How does a protein get a grip on a surface where greasy side chains, charged groups and bare backbone lie side by side? That is the problem posed by this patch of strands and loops on elongation factor 1-beta from Thermoprotei.

Here is the target: MARVAVLIRVLPEDAELKPEELKNRIAEKLPQKYQIAQYQAEPIAFGLEALRMVIFMPEETEGGTEELETIIQSVPGVSQLDVLNVTRLQE

And here is our starting binder, a nanobody: QWQLVESGGGLVQAGGSLRLSCTASGFPVSSYIVGWYRQTAGNEREWVAFITRLGRTYYADSVKGRFTISRDNAKNTVYLQMNSLKPEDTAVYYCAALDLRTVELSWGQGTPVTVSS

Predicted starting complex, target first:
């Protein structure tokens, strides 16, 4: 089954909420078809860090990234997310 | 038109106090993360303090306990109260607003602060 890699940036609501904790909360809410392949902290401003993630999902997902975005936005501590890139995986 | 205008800088003796003001026009300060950076000659700007959209305040270790950031939404202004000033606090102080949607900083023109011994 063909998959895509979705590069997402997630901003926390609270500067004290570190990217690893935010990632863990997101991971608890994600359906199995969405796999967090990697994550890292991204410094942005004022010492704040965003969570940058690469998520694998099926290419033929109805609505594209819409469901993924909705789930992540519902996670406590998520202020905002942005889909930065979507790239087809060679499998 | 989007602007941030700082005021309140100047010359002060060590141990003294100053209050910096940052007044925004074109956007409400309550919708952004707003704060202060400072820059000494030959160095990169460093963050000093900021206030989040929810009103939470954060400080760099070097100023914690001496500086207080606050926001007055009715005046669309963010303040930096600087107490117990030291010569090492001498810098140009810049107000900055972070747009969380674009992850872009907007900067004021800067207000110089000199702390003499």
């Amino acid at each position: 089954m063909a998959r895509v890699a979705v590069l997402i940036r997630v901003l926390p609501e609270d500067a004290e909420l570190k990217p690893e904790e935010l990632k863990n909360r997101i991971a608890e809410k994600l359906p199995q078809k969405y796999q967090i392949a990697q994550y890292q902290a991204e410094p942005i401003a004022f010492g704040l860090e965003a969570l940058r993630m690469v998520i694998f999902m099926p290419e033929e997902t109805e609505g594209g990234t819409e469901e993924l975005e909705t789930i992540i936005q519902s996670v406590p501590g998520v202020s905002q997310l942005d889909v930065l890139n979507v790239t087809r995986l060679q499998e | 038109q989007w602007q941030l205008v700082e005021s309140g800088g100047g010359l002060v003796q060590a141990g003294g106090s100053l209050r910096l003001s940052c007044t925004a026009s074109g956007f409400p300060v309550s919708s952004y993360i707003v704060g202060w950076y400072r820059q000494t000659a030959g160095n990169e700007r460093e963050w000093v303090a900021f206030i989040t959209r929810l009103g939470r305040t954060y400080y760099a270790d070097s100023v914690k306990g001496r500086f207080t950031i606050s926001r007055d939404n009715a005046k669309n202004t963010v303040y930096l109260q600087m107490n117990s000033l030291k010569p090492e606090d001498t810098a140009v102080y810049y107000c900055a607003a972070l747009d969380l949607r674009t992850v872009e900083l907007s900067w004021g023109q800067g207000t110089p602060v000199t702390v003499s011994s």

Every structure is computed, and every effect on binding is judged from those models, with nothing measured. Residues are numbered sequentially along each chain, without an antibody scheme.

At the start, the binder's Ile33, Tyr37, Trp47, Phe50, Ala96 and Leu105 surround the target's Phe46. The binder's CDR2 loop reaches target Asp14 and Ser79, while CDR3 lies across target Arg9, Leu11 and Ile44. Each step edits the best binder so far, which we call the working design.

We begin with F50L, R53T and L100W. Phe50 rests against target Ala15, Phe46 and Leu48, Arg53 hydrogen-bonds to Ser79, and Leu100 meets Leu11 and Gln80. The binder bearing these edits is predicted to stick far worse than the working design. No reliable bound arrangement emerges, so we cannot trace the cause.

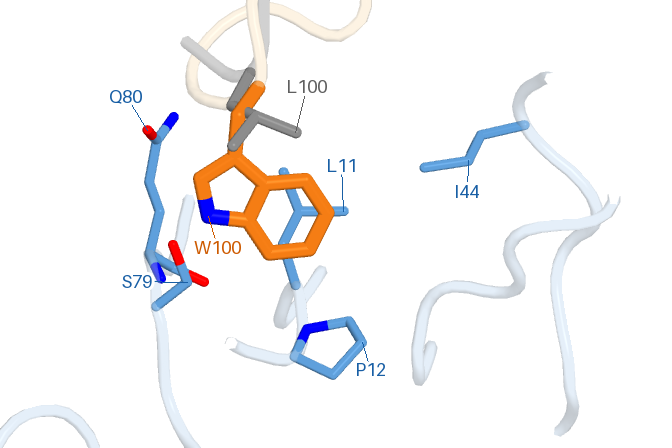
L100W laid onto the earlier pose near Leu11, Ile44 and Gln80, with the old side chain gray, the new one orange and target residues blue. The close-ups each come from a single predicted structure, whose polar contacts are dashed; the discussion ignores those that don't recur across predictions.

Next is R56K. Arg56 leans on target Asp14 and forms a salt bridge with it. With lysine, the binder is expected to bind about as before. The salt bridge survives, suggesting that either positive group serves. The working design keeps its arginine.

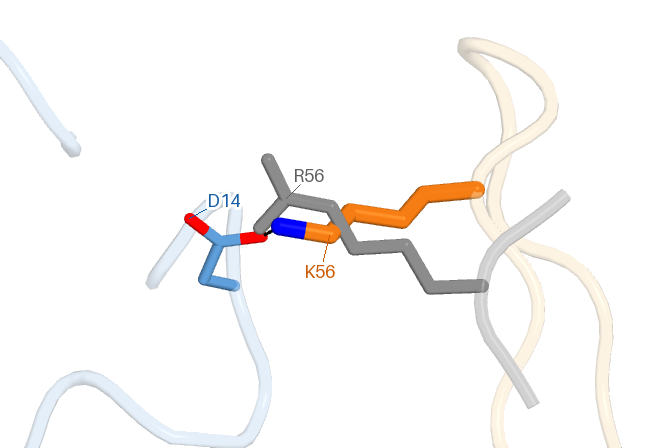
R56K beside target Asp14.

Now take G35Y, R53G and R101N. Gly35 grazes target Phe46, Arg53 bonds to Ser79, and Arg101 skims Gln80 and Asp82. When these edits are introduced, the modelled complex is far weaker and has no dependable geometry. Tyrosine might crowd the space around Phe46, but the other edits could equally be responsible.

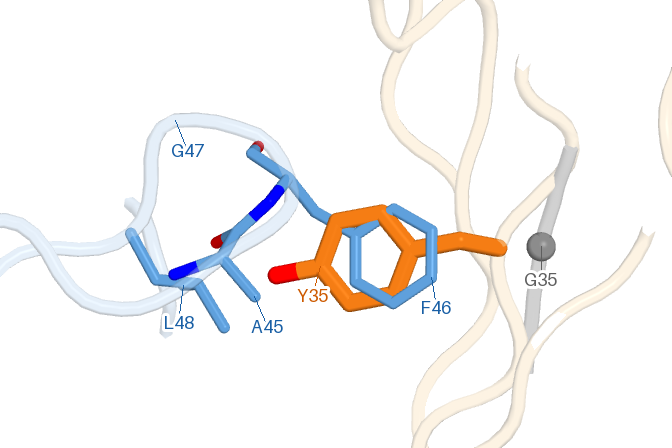
G35Y laid onto the earlier pose, near target Ala45, Phe46 and Leu48.

Consider P28T, L100F and V103A. Pro28 has no lasting target contact, Leu100 meets target Leu11 and Gln80, and Val103 lies against Arg9 and Ile44. The predicted call: enhanced binding, and all three edits enter the working design. Phe100 spreads over target Arg9, Val10, Leu11, Gln80 and Leu81, and the binder backbone at 100 and 101 bonds to Arg9. Ala103 makes only glancing contact, and Thr28 stays clear. Perhaps the larger ring and smaller neighbour together let CDR3 settle more closely.

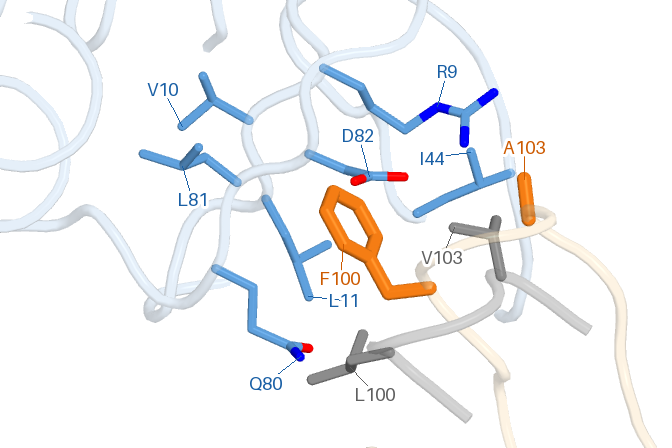
L100F and V103A among target Arg9, Leu11, Ile44 and Gln80.

The following step combines T52K, L54R and A103E. Thr52 and the backbone of Leu54 bond to target Glu13, while Ala103 brushes Arg9 and Ile44. This binder is predicted to stick worse than the working design. Glu103 gains a salt bridge to target Arg9 but sits near the like charge of Glu42. Lys52 bonds to target backbone, while Arg53 lets go of target Ser79. The new attractions may not repay those costs.

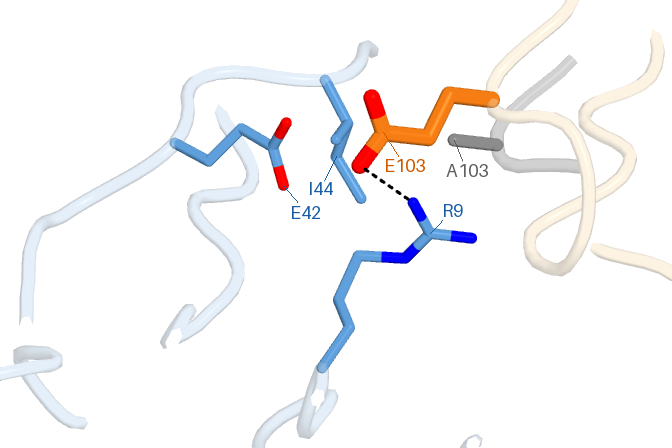
A103E beside target Arg9, Glu42 and Ile44.

What about L54K, T102L and L105D? Leu54 touches target Glu13, Thr102 grazes Arg9, and Leu105 covers Ala45 and Phe46. With these edits, the binder is expected to bind less avidly. Lys54 lacks the backbone bond to Glu13, Leu102 finds no steady partner, and Asp105 loses Phe46. Putting a carboxylate beside a nonpolar patch is a plausible cost.

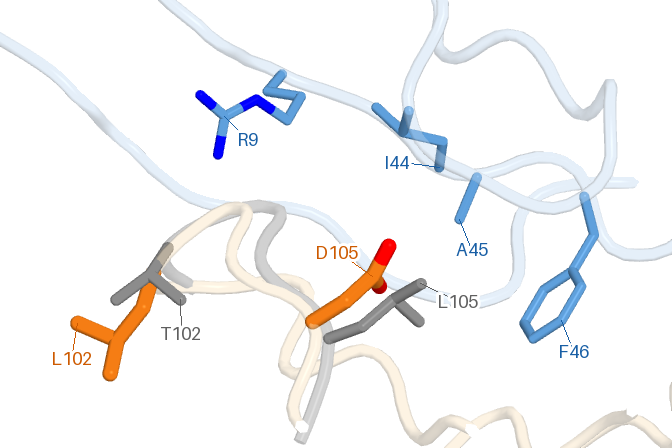
L105D and T102L with target Arg9, Ile44, Ala45 and Phe46.

Here is F100L alone, replacing the ring that spans target Arg9, Val10, Leu11, Gln80 and Leu81. When leucine returns, the computed complex is weaker. Leu100 holds only Leu11, so in this setting the ring's broader coverage seems to matter. Phe100 stays in the working design.

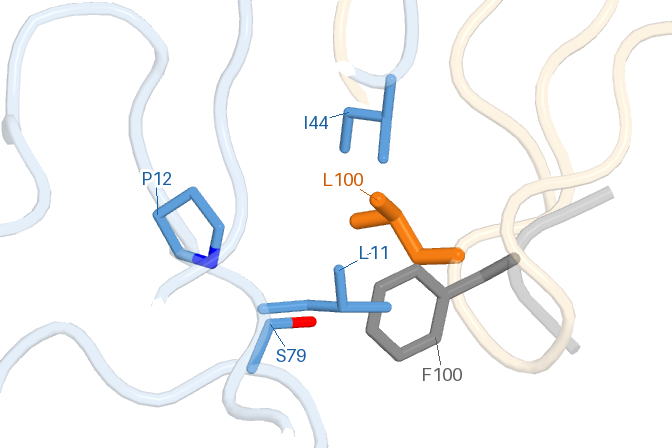
F100L near target Leu11, Ile44 and Ser79, with the old binder laid onto the new pose.

We turn to F50L, R53K and T102I. Phe50 touches target Ala15 and Phe46, Arg53 bonds to Ser79 and lies along Gln80, and Thr102 skims Arg9. The prediction is reduced binding. Leu50 keeps Phe46 and trades Ala15 for Leu48, Ile102 remains peripheral, and Lys53 loses the Ser79 bonds. Lysine preserves the charge, but may lack the reach and spread of donors that arginine offers.

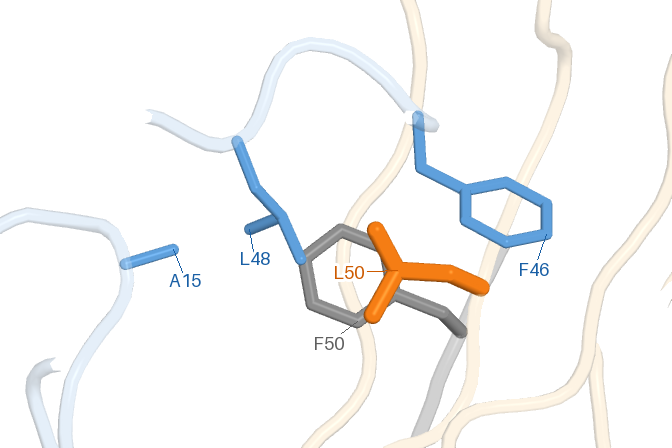
F50L with target Ala15, Phe46 and Leu48.

Then comes Y32H, in CDR1, where Tyr32 makes no steady contact with the target. The binder bearing histidine is predicted to stick better, and it becomes the working design. His32 has no steady partner either. Elsewhere Arg56 now rests on target Glu13, but the contacts do not really explain the gain.

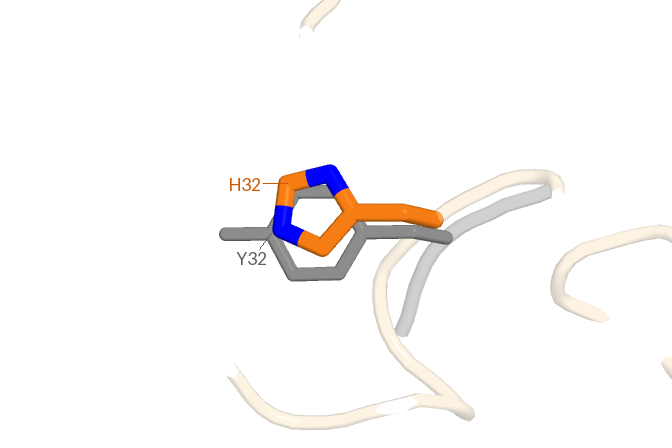
Y32H, with no target residue close enough to draw.

Now we have I33P, Y58G and A103V. Ile33 touches target Leu11 and Phe46, Tyr58 bonds to Asp14 and the Ala15 backbone, and Ala103 brushes Arg9, Glu42 and Ile44. With these edits, the binder is expected to bind far less avidly. Val103 makes fuller contact, but Pro33 loses Phe46 and Gly58 holds nothing. Removing the tyrosine and constraining the backbone with proline could both hurt.

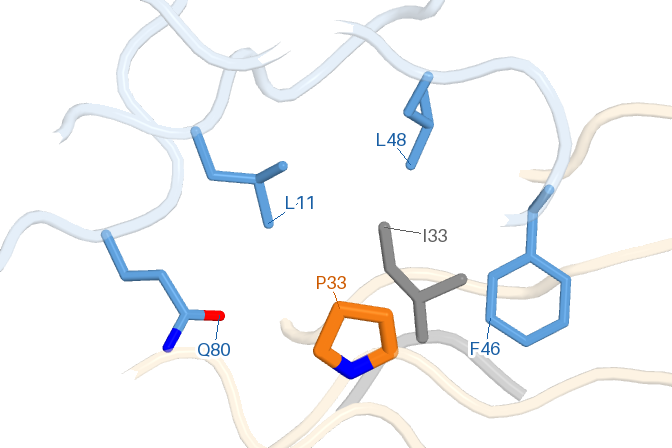
I33P near target Leu11, Phe46, Leu48 and Gln80.

Take F50E, R53Y and L98I. Phe50 sits against target Ala15 and Phe46, Arg53 engages Ser79 and Gln80, and Leu98 touches Ile44. When these go in, the predicted complex is far weaker, and the binder cannot be placed reliably. Glutamate may be unwelcome between the target's Phe46 and its acidic loop, though this step does not isolate it.

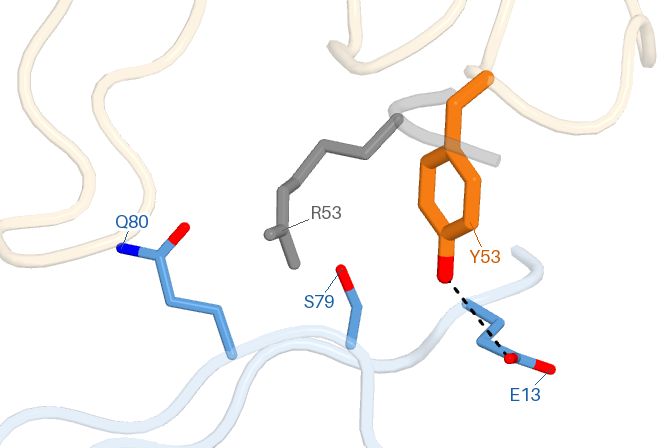
R53Y near target Glu13, Ser79 and Gln80.

Another step brings F50I, R53H and A103F. Phe50 and Arg53 have those same partners, and Ala103 lightly touches target Arg9, Glu42 and Ile44. The predicted call: greatly reduced binding. Ile50 still meets Phe46, His53 bonds to Ser79, and Phe103 covers Arg9 and Ile44. Yet binder Thr52 and Leu54 lose their bonds to target Glu13, which hints that locally reasonable contacts come at the expense of the wider fit.

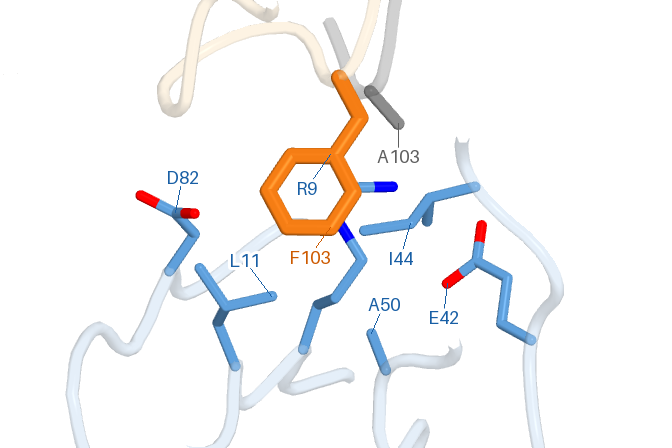
A103F among target Arg9, Leu11, Glu42 and Ile44.

With R56G, we remove a side chain that lies on target Glu13 and pairs with Asp14. The binder bearing glycine is predicted to stick worse. Both contacts vanish. Since lysine kept the salt bridge and fared about as well as arginine, positive charge is probably what counts here.

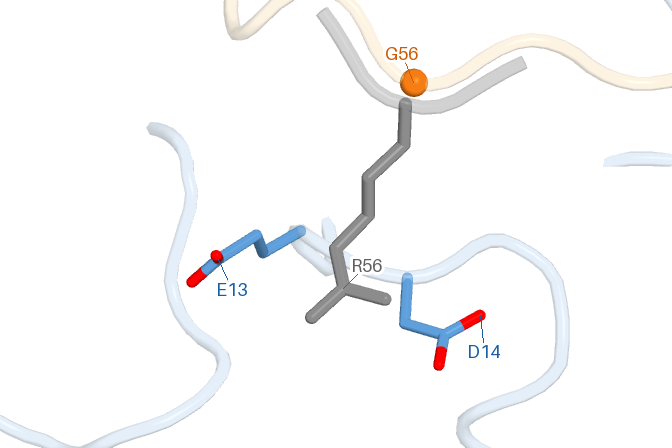
R56G beside target Glu13 and Asp14.

Next come A96V, A103D and L105F. Ala96 grazes target Phe46, Ala103 lies near Arg9, Glu42 and Ile44, and Leu105 covers Ala45 and Phe46. With this trio, the binder is expected to bind far less avidly. The model gives no trustworthy placement, so crowding around Phe46 and repulsion from Glu42 remain guesses.

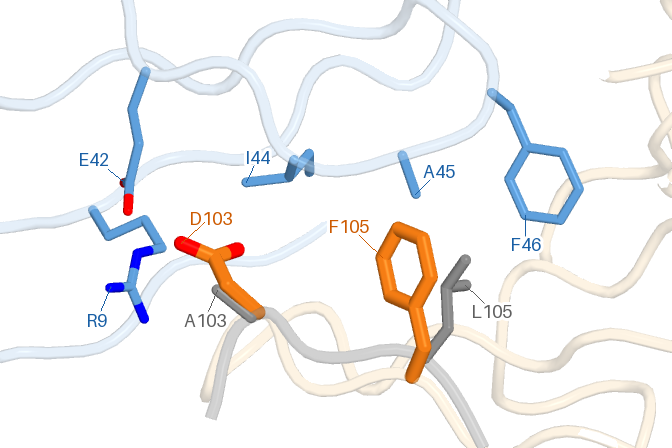
A103D and L105F laid onto the earlier pose, near target Arg9, Glu42, Ala45 and Phe46.

L105Y changes only that leucine on target Ala45 and Phe46. When tyrosine is introduced, the modelled complex is far weaker. Tyr105 retains Ala45 but loses Phe46. Together with the aspartate and phenylalanine variants, this suggests a spot suited to a branched aliphatic side chain.

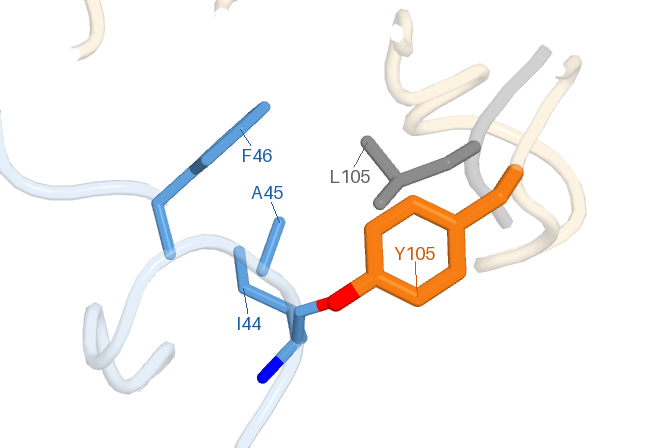
L105Y with target Ile44, Ala45 and Phe46.

Let us look at F50W, R56L and R101G. Phe50 contacts target Ala15 and Phe46, Arg56 engages Glu13 and Asp14, and Arg101 skims Arg9 and Asp82. The prediction is sharply reduced binding, with no settled complex to inspect. Leucine cannot form the salt bridge, tryptophan may be too bulky, and glycine may loosen CDR3.

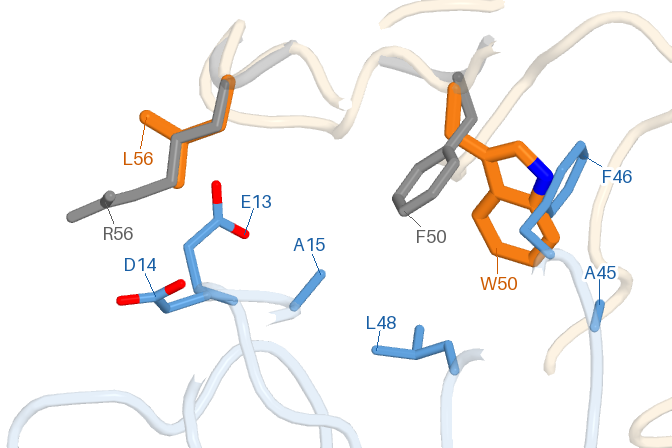
F50W and R56L laid onto the earlier pose, near target Glu13, Asp14, Ala15 and Phe46.

Consider I33T, F50R and F100L. Ile33 touches target Leu11 and Phe46, Phe50 touches Ala15 and Phe46, and Phe100 spans the strands carrying Arg9 and Gln80. The binder bearing these edits is predicted to stick better, and all three are carried forward. Arg50 lies along target Phe46 and Leu48 while bonding to the backbones of Glu13 and Phe46. Its hydrocarbon stem apparently stands in for the ring as its tip reaches carbonyls. Thr33 keeps Phe46, and this time Leu100 retains the Arg9 bond and most of the ring's partners, perhaps explaining why leucine is now tolerated. The credit belongs to the combination.

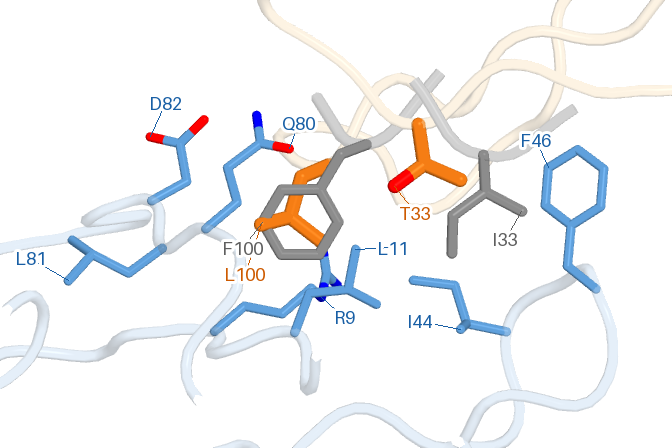
F100L and I33T among target Arg9, Leu11, Phe46 and Gln80.

Now try H32S, R50H and L100V. His32 brushes target Gln80, Arg50 bridges Glu13 and Phe46, and Leu100 meets Arg9, Leu11, Gln80 and Leu81. With these edits, the binder is expected to bind far less avidly. Ser32 still brushes Gln80, Val100 exchanges Leu81 for Asp82, and His50 touches Phe46 without either backbone bond. Histidine is probably too short to make the bridge, though its companions may share the blame.

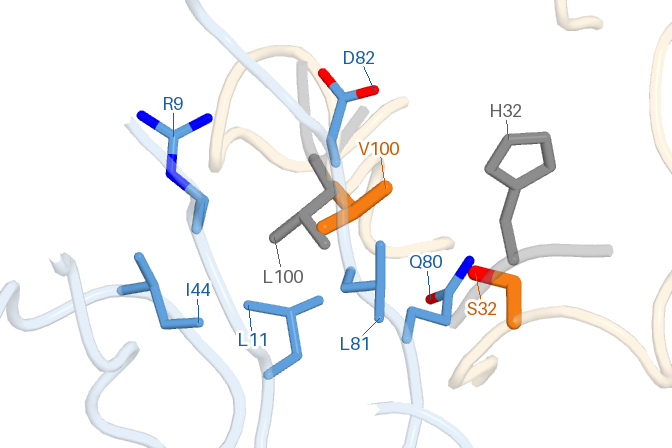
L100V and H32S with target Arg9, Leu11, Gln80 and Asp82.

H32Q edits that same histidine at the edge of target Gln80. When glutamine is introduced, the computed complex is weaker, so histidine stays. Binder Gln32 and Thr33 both gain hydrogen bonds to Gln80, so the contacts do not explain the loss. In general, a new bond must repay the cost of stripping water from its partners.

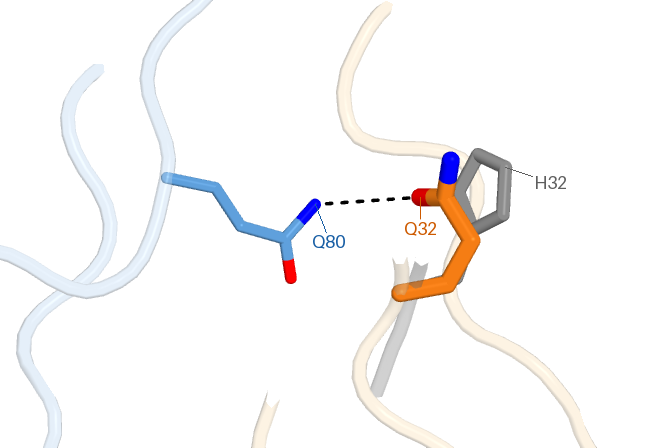
H32Q beside target Gln80.

The best design overall therefore carries P28T, Y32H, I33T, F50R and V103A, with position 100 back at leucine. It is predicted to bind far better than the start, and its interface is modelled with confidence.

Here is its sequence: QWQLVESGGGLVQAGGSLRLSCTASGFTVSSHTVGWYRQTAGNEREWVARITRLGRTYYADSVKGRFTISRDNAKNTVYLQMNSLKPEDTAVYYCAALDLRTAELSWGQGTPVTVSS

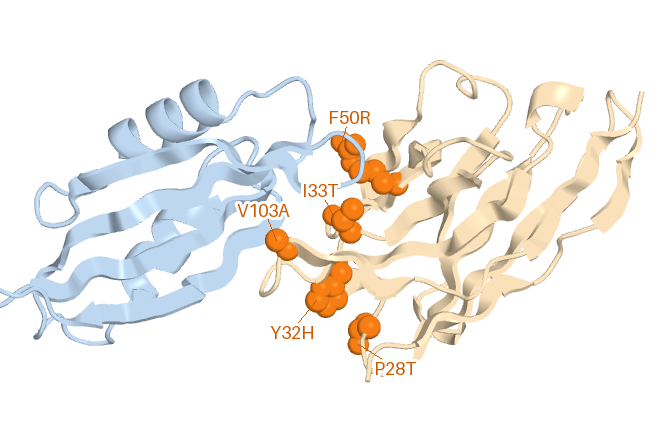
The whole final complex, with the target pale blue, the binder pale orange and side chains that differ from the start as orange spheres.

So what does this target want? The predictions favor a close enclosure of its Phe46 by binder Thr33, Tyr37, Trp47, Arg50 and Leu105. Position 105 does best as leucine. At 50, the favored combination has a long side chain that both packs and donates hydrogen bonds to target backbone.

Over the target's Arg9, Leu11 and Ile44, the models favor nonpolar side chains at binder 98 and 100, a small one at 103, and backbone bonds from 100 and 101 to Arg9. Whether leucine can replace phenylalanine at 100 seems to depend on its surroundings. Toward the target's Glu13, Asp14 and Ser79, the favored designs keep Thr52, Arg53 and Tyr58, along with a positive charge at 56, although its salt bridge is not among the final contacts.

The predictions argue against tyrosine at binder 105, glycine at 56 and glutamine at 32. More tentatively, because those edits came in groups, they discourage acids at 50, 103 and 105, extra bulk around target Phe46, and replacing the binder's Arg53.